Researcher: A phenylalanine on a helix of spore coat protein C, from the Bacillus cereus group, sits in the site our 94-residue minibinder covers.

The target sequence is: MGNYFYDYYESDRTFKNNINRRDDYKFSSPICNFFKKLTSGDNIDTLIIGGKNHSVDAFVGFDENTGVITFVKDDGAVFIVGCDRLDAVIIDDRDC

The starting binder is: SNVLKRLKKILESGEVKGHKLSEKVTIKEFIEISVEIIEIALEYLKRVIIENLPGLNFIIRGRLKKTGKNIAIEVLLSKDGTSIEIYIYEIPPQ

Here is the predicted structure of the unmutated complex.
């Protein structure tokens, strides 16, 4: 059944009618889906948002209902971003 | 999944030049397999970069722990939405 997804890709109007009530597919990008599986404390090196790099240290949590991810930086500061704002994520297993 | 086992064997072997894997999937299966591909990549690669492409597509770049080669793993949903396609290849060092 590729027609549903293909129609979504081909028509802005059609995708709205087919997608509006799909809570199961909210925040469904590959990066968002990856964060649904992470454990608090897992190391994340860099986030790329709008082509800009943001250094972080660790994943804290992901609110799947709002799509909001919380990270902590090396200095203990909190960094908060929507998972759908991420273009890329860098994970560097330096010290493990 | 057949592609996950084959991907794992390719990365274990270090023979990463030009592989294509394909398997029929539903959209739900594509999403589930995509996360598993990322988890496998984290097991075998250092300095992993996960980048979204249009739609549900994505690319993973990293350095193979076993050999030090820089590689890419491209994960694509086929145009008709019925297959996962995975391309594994070497890339230049950064």
């Amino acid at each position: 059944m590729g027609n549903y997804f293909y129609d979504y890709y081909e028509s802005d109007r059609t995708f709205k009618n087919n997608i509006n009530r799909r809570d199961d597919y909210k925040f469904s990008s590959p990066i968002c889906n990856f964060f649904k599986k992470l454990t608090s404390g897992d190391n994340i090196d860099t986030l790329i948002i709008g082509g800009k790099n943001h250094s972080v240290d660790a994943f804290v949590g992901f609110d799947e209902n709002t799509g909001v991810i919380t990270f902590v930086k090396d200095d203990g500061a909190v960094f908060i971003v929507g998972c759908d704002r991420l273009d890329a994520v860098i994970i560097d297993d330096r010290d493990c | 999944s057949n592609v996950l086992k084959r991907l794992k064997k390719i990365l274990e072997s270090g023979e990463v030049k030009g592989h294509k894997l394909s398997e029929k999937v539903t959209i739900k299966e594509f999403i589930e397999i995509s996360v598993e591909i990322i988890e496998i990549a984290l097991e075998y690669l250092k300095r992993v970069i996960i980048e979204n492409l249009p739609g549900l597509n994505f690319i993973i770049r990293g350095r193979l722990k076993k050999t030090g080669k820089n590689i890419a793993i491209e994960v694509l949903l086929s145009k008709d939405g019925t297959s996962i396609e995975i391309y594994i290849y070497e890339i230049p060092p950064q």

How do they meet?

Modeller: Every structure and outcome here is a computed prediction, untested by experiment. That phenylalanine, target Phe34, touches Ile38 and Leu42 on the binder's second helix and Ile50 on its second strand. The strand also forms backbone hydrogen bonds with target Asp87, Val89 and Ile91. Each mutant is compared with the parent sequence, meaning the best design so far.

Researcher: Is L42F with L77H bad news for binding?

Modeller: Yes, predicted binding suffers badly. Binder Leu42 lies against target Phe34 and Ile91, while Leu77, on the binder's fourth strand, has no stable target contact. The mutant cannot be placed reliably. Crowding at the interface or a disturbed fold could be responsible, and neither substitution can be singled out.

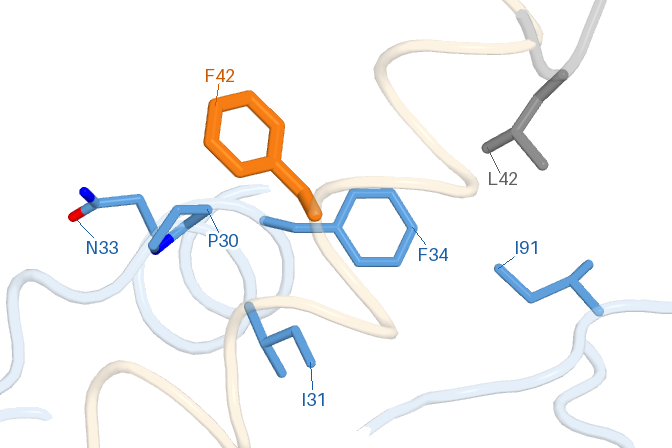
L42F overlaid on the parent's pose near target Phe34 and Ile91, with the old side chain gray, the new one orange and target residues blue. These views use one predicted model apiece and draw its polar contacts as dashes; some don't hold up in repeat predictions, and the text doesn't count them.

Researcher: Is R47D expected to enhance or reduce affinity?

Modeller: It is expected to reduce it. The binder's loop residue Arg47 rests on target Ile90 and forms a salt bridge with Asp92. Aspartate only grazes target Ile91 and Asp92, probably because like charges repel. The binder shifts, and a new bridge from its Glu39 to target Lys37 does not compensate.

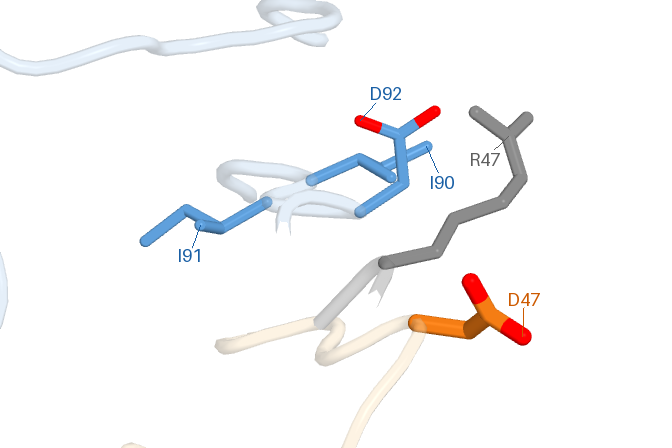
R47D beside target Ile90, Ile91 and Asp92.

Researcher: Which way does binding move with R47K plus I50D?

Modeller: Steeply downward in the prediction, with no dependable bound arrangement. Lysine keeps the charge of binder Arg47, whereas aspartate puts a charge where Ile50 meets target Phe34. That makes I50D the likelier cause, though it is not isolated.

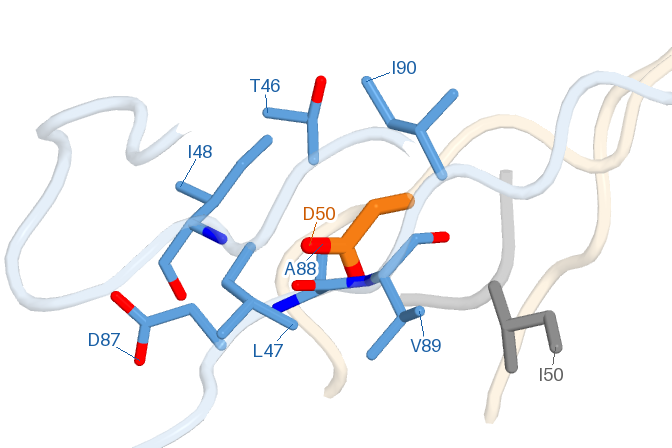
I50D overlaid on the parent's pose near target Ala88, Val89 and Ile90.

Researcher: Does S34A hold the target more firmly than the parent sequence does?

Modeller: Yes, more firmly as modelled, so it is carried forward. Ser34, on the binder's second helix, has no lasting contact, but alanine nestles against target Pro30. A small nonpolar group plausibly suits that ring better than a hydroxyl. Binder Ile31 also gains target Ser28, Val35 gains Phe34, and Ile50 trades Phe34 for target Ile31.

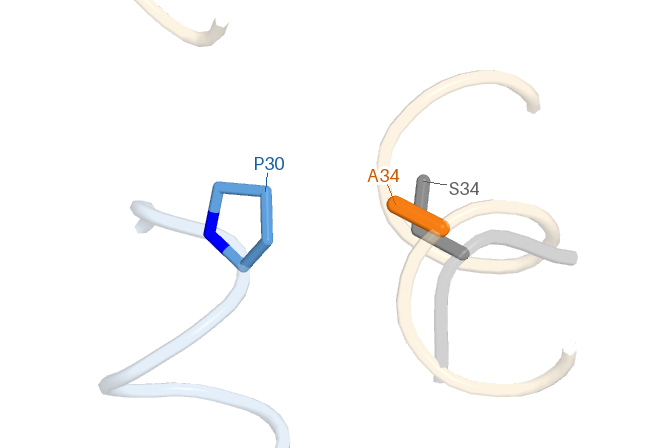
S34A beside target Pro30.

Researcher: Does I38M tend to improve or spoil binding?

Modeller: It is predicted to spoil it severely. Methionine touches target Pro30 and Phe34, as isoleucine does, but the binder moves, its Ile31 leaving target Ser28 and its Ala34 leaving Pro30. The longer side chain may stop the helix from seating closely.

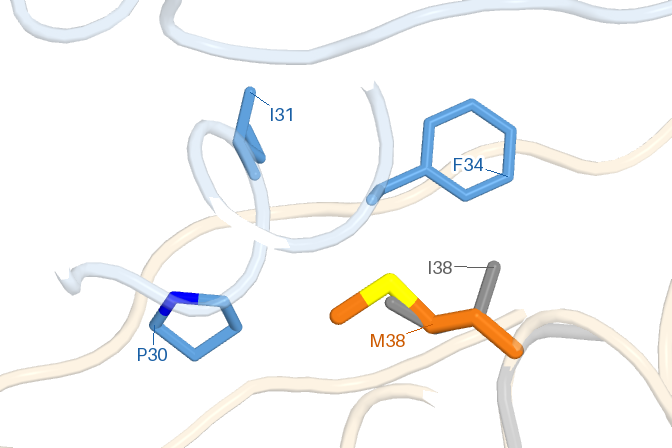
I38M near target Pro30, Ile31 and Phe34, with the parent overlaid on the new pose.

Researcher: Is E51K bad news?

Modeller: Yes, computed binding suffers. Both side chains at this binder strand position touch target Ala88, so the contacts do not explain the loss.

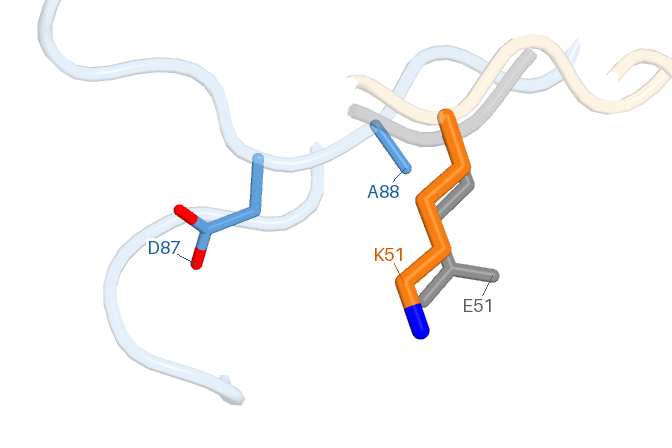
E51K beside target Asp87 and Ala88.

Researcher: Should E39K raise or lower affinity?

Modeller: It is expected to lower it. In the current parent sequence, Glu39 on the second helix pairs with target Lys37. Lysine hardly reaches that residue, and binder Ile31, Ala34 and Val35 lose contact with target Ser28, Pro30 and Phe34, respectively. Repulsion between the lysines is a likely reason.

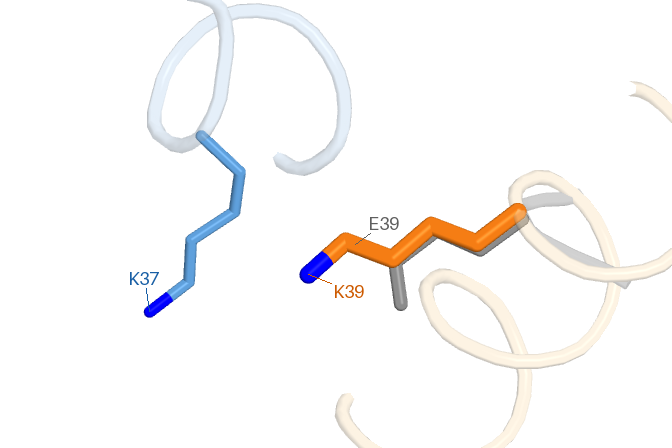
E39K beside target Lys37.

Researcher: For K46N, what is the direction of any change?

Modeller: Essentially no change is predicted, and the parent sequence stays. Neither residue at this binder loop position steadily engages the target, though neighbouring Arg47 loses its contact with target Ile90.

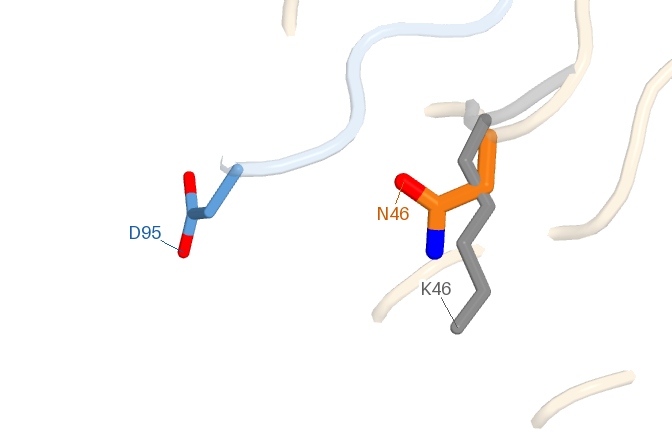
K46N with target Asp95.

Researcher: Does E39P leave the target more firmly bound?

Modeller: No, far less firmly in the prediction. Where the parent has a salt bridge to target Lys37, the mutant has no trustworthy placement at all. Proline lacks the backbone hydrogen that helical bonding needs, so it probably distorts the binder's helix.

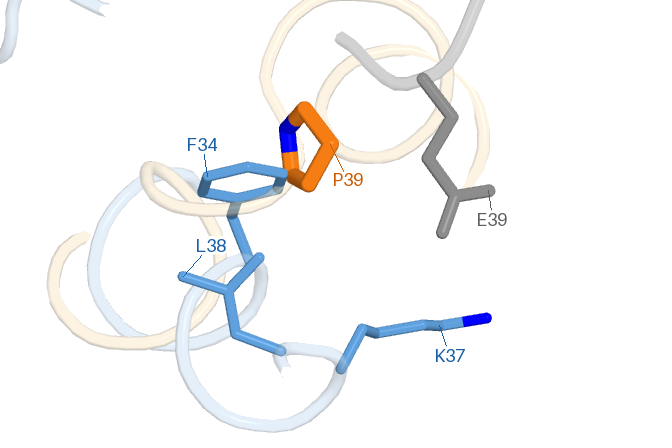
E39P overlaid on the parent's pose near target Phe34, Lys37 and Leu38.

Researcher: Does E39W improve binding or spoil it?

Modeller: It seems to do neither, as modelled, and is not kept. The salt bridge goes, the binder shifts, and tryptophan lies across target Phe34, Lys37 and Leu38. Its broad nonpolar surface may make up for the lost charge pair.

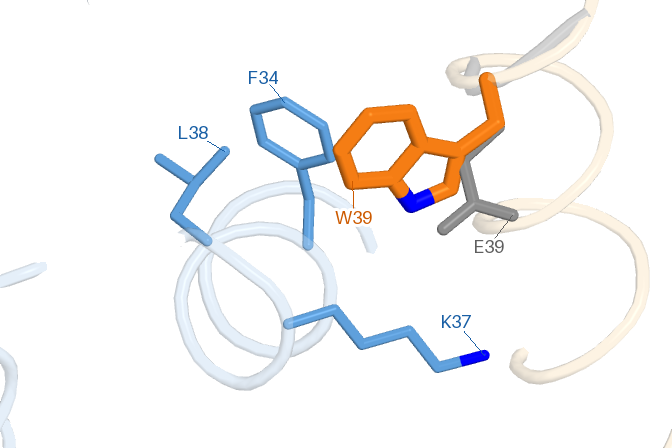
E39W near target Phe34, Lys37 and Leu38, with the parent overlaid on the new pose.

Researcher: Is N52P bad news for binding?

Modeller: No, good news: predicted binding rises, and N52P joins the parent sequence. Asn52, on the binder's second strand, touches target Ile31 and hydrogen-bonds to the backbones of Leu86 and Asp87. Proline gives up those bonds and sits against target Ile31 and Asp87. Binder Arg47 gains a backbone hydrogen bond with target Asp92 and Leu56 reaches Pro30, while Ile50 and Glu51 lose target Ile31 and Ala88. The benefit may come from this wider rearrangement.

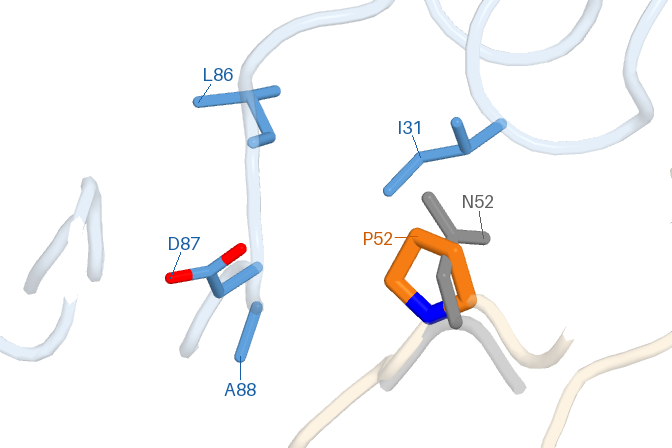
N52P beside target Ile31, Leu86 and Asp87.

Researcher: Are I27E and F58V together expected to enhance or reduce affinity?

Modeller: They are expected to enhance it, and both are kept. Position 27, on the binder's second helix, has no consistent target contact either way. On the third strand, Phe58 leans on target Pro30, which valine merely brushes. Binder Ile50 now reaches target Ile31 and Phe34, and Glu39 settles against Lys37. Less bulk may allow closer seating, but neither substitution earns the credit alone.

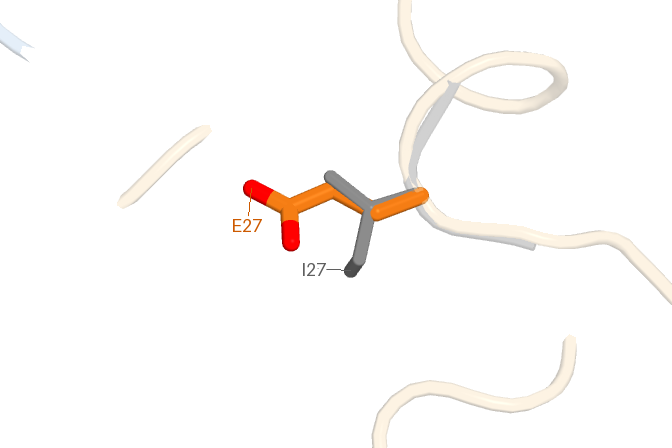
I27E, with no target residue near enough to draw.

Researcher: Which way does P52K move binding?

Modeller: Neither way appreciably in the prediction, so proline stays. Lysine loses target Ile31 but still touches Asp87, restores the backbone bond to it and adds a hydrogen bond to the backbone of Asp84. Binder Glu51 regains target Ala88. Proline's ring therefore seems dispensable.

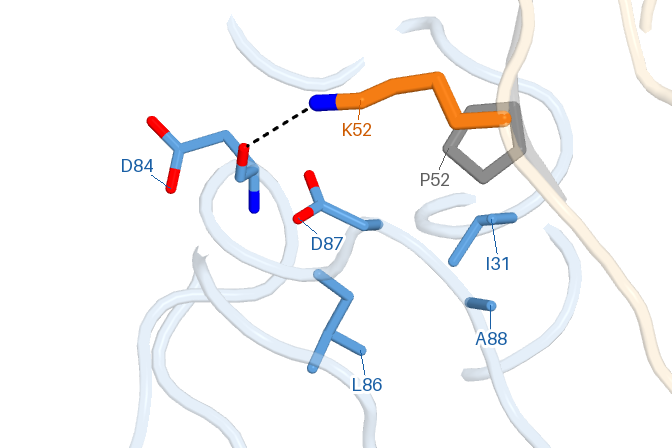
P52K near target Ile31, Asp84 and Asp87.

Researcher: Is the target held more firmly with E39D?

Modeller: No, about as firmly, as computed, and glutamate stays. The shorter aspartate no longer rests against target Lys37 but preserves the salt bridge, which apparently suffices.

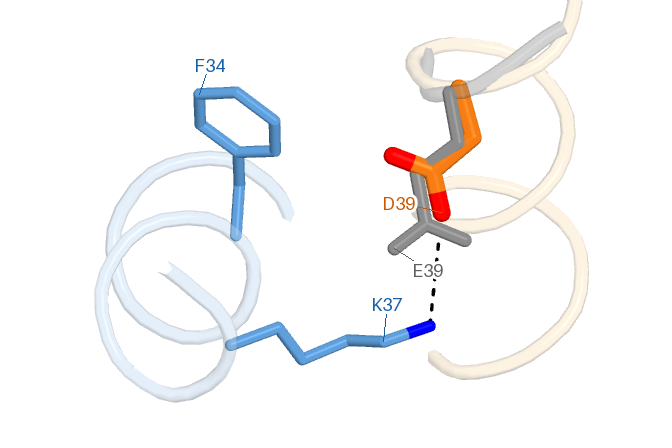
E39D beside target Phe34 and Lys37.

Researcher: Does I38Y with L56V tend to improve or spoil binding?

Modeller: The pair is predicted to spoil it greatly. Tyrosine keeps isoleucine's contact with target Phe34, adds Pro30 and hydrogen-bonds to the backbones of target Pro30 and Ile31. Binder loop residue 56 moves from target Pro30 to Phe15. The binder shifts, gaining some contacts but losing helix packing at target Ser28, Phe34 and Lys37 through positions 31, 35 and 39. Given I38M, poor fit at 38 is plausible, though L56V may contribute.

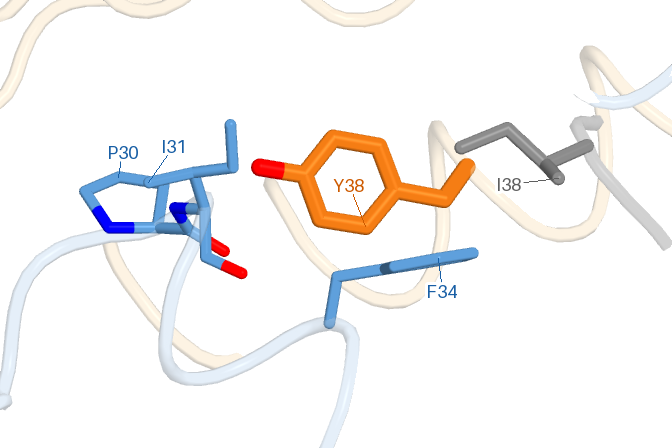
I38Y beside target Pro30, Ile31 and Phe34.

Researcher: Is F30K bad news?

Modeller: No, the prediction is neutral, and the parent sequence stands. Phe30, on the binder's second helix, only skims target Pro30, and lysine makes no regular contact, so there seems little to lose. Binder Ile31 swaps target Ser28 for Pro30, and Leu56 picks up Ser29.

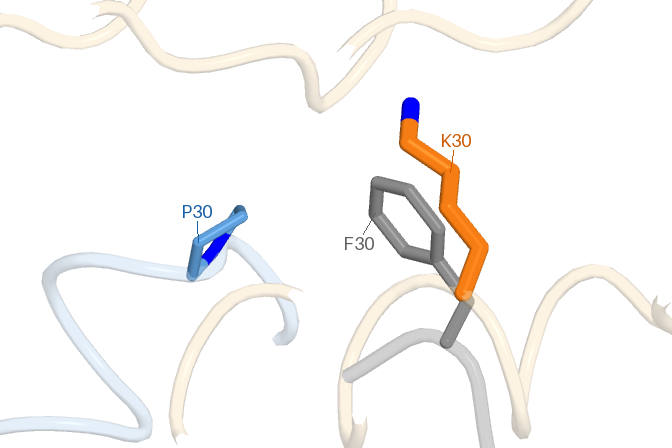
F30K beside target Pro30.

Researcher: Should I49V enhance or reduce affinity?

Modeller: It is expected to do neither, and is not kept. Both branched side chains suit the binder's strand and touch target Ile90, so the extra carbon appears unimportant.

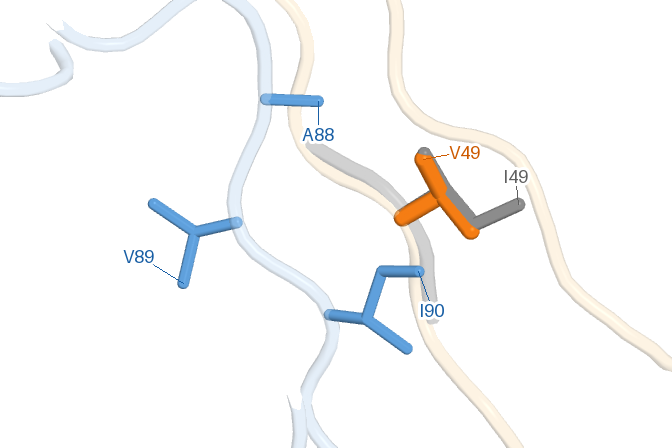
I49V beside target Ala88, Val89 and Ile90.

Researcher: Which design is best overall?

Modeller: The one carrying I27E, S34A, N52P and F58V, which is predicted to bind far better than the start, with a confidently modelled interface.

Its sequence is: SNVLKRLKKILESGEVKGHKLSEKVTEKEFIEIAVEIIEIALEYLKRVIIEPLPGLNVIIRGRLKKTGKNIAIEVLLSKDGTSIEIYIYEIPPQ

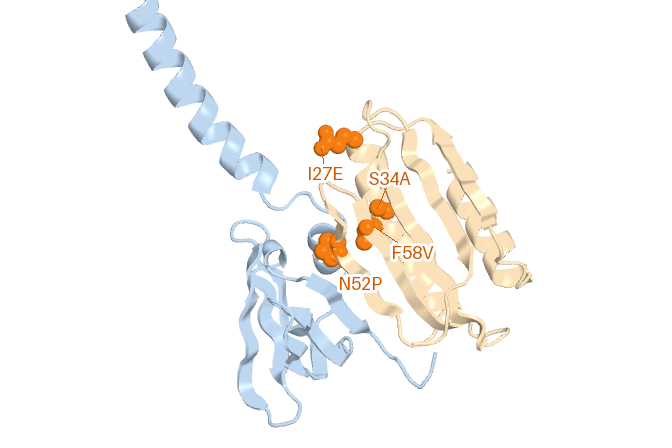
The final complex, with the target pale blue, the binder pale orange and side chains that differ from the start as orange spheres.

Researcher: What does this target want from a binder?

Modeller: The predictions favor closely fitting nonpolar side chains over target Pro30, Ile31 and Phe34. The binder supplies a small alanine at 34, with Val35, Ile38, Leu42, Ile50 and Leu56. Alongside, binder Val48 and Ile50 pair backbones with target Ile91 and Val89, and isoleucine or valine at 49 covers target Ile90. Proline or lysine serves at binder position 52.

At the edges, they favor a positive side chain at binder 47, where arginine bridges target Asp45 and Asp92, and an acid or tryptophan at 39, facing target Lys37. Binder positions 30 and 46 tolerate the substitutions tried. The predictions disfavor charge reversal at 39, 47 or 51, proline at 39 and methionine at 38. On the weaker evidence of paired substitutions, they also argue against aromatic rings at 38 or 42 and an acid at 50.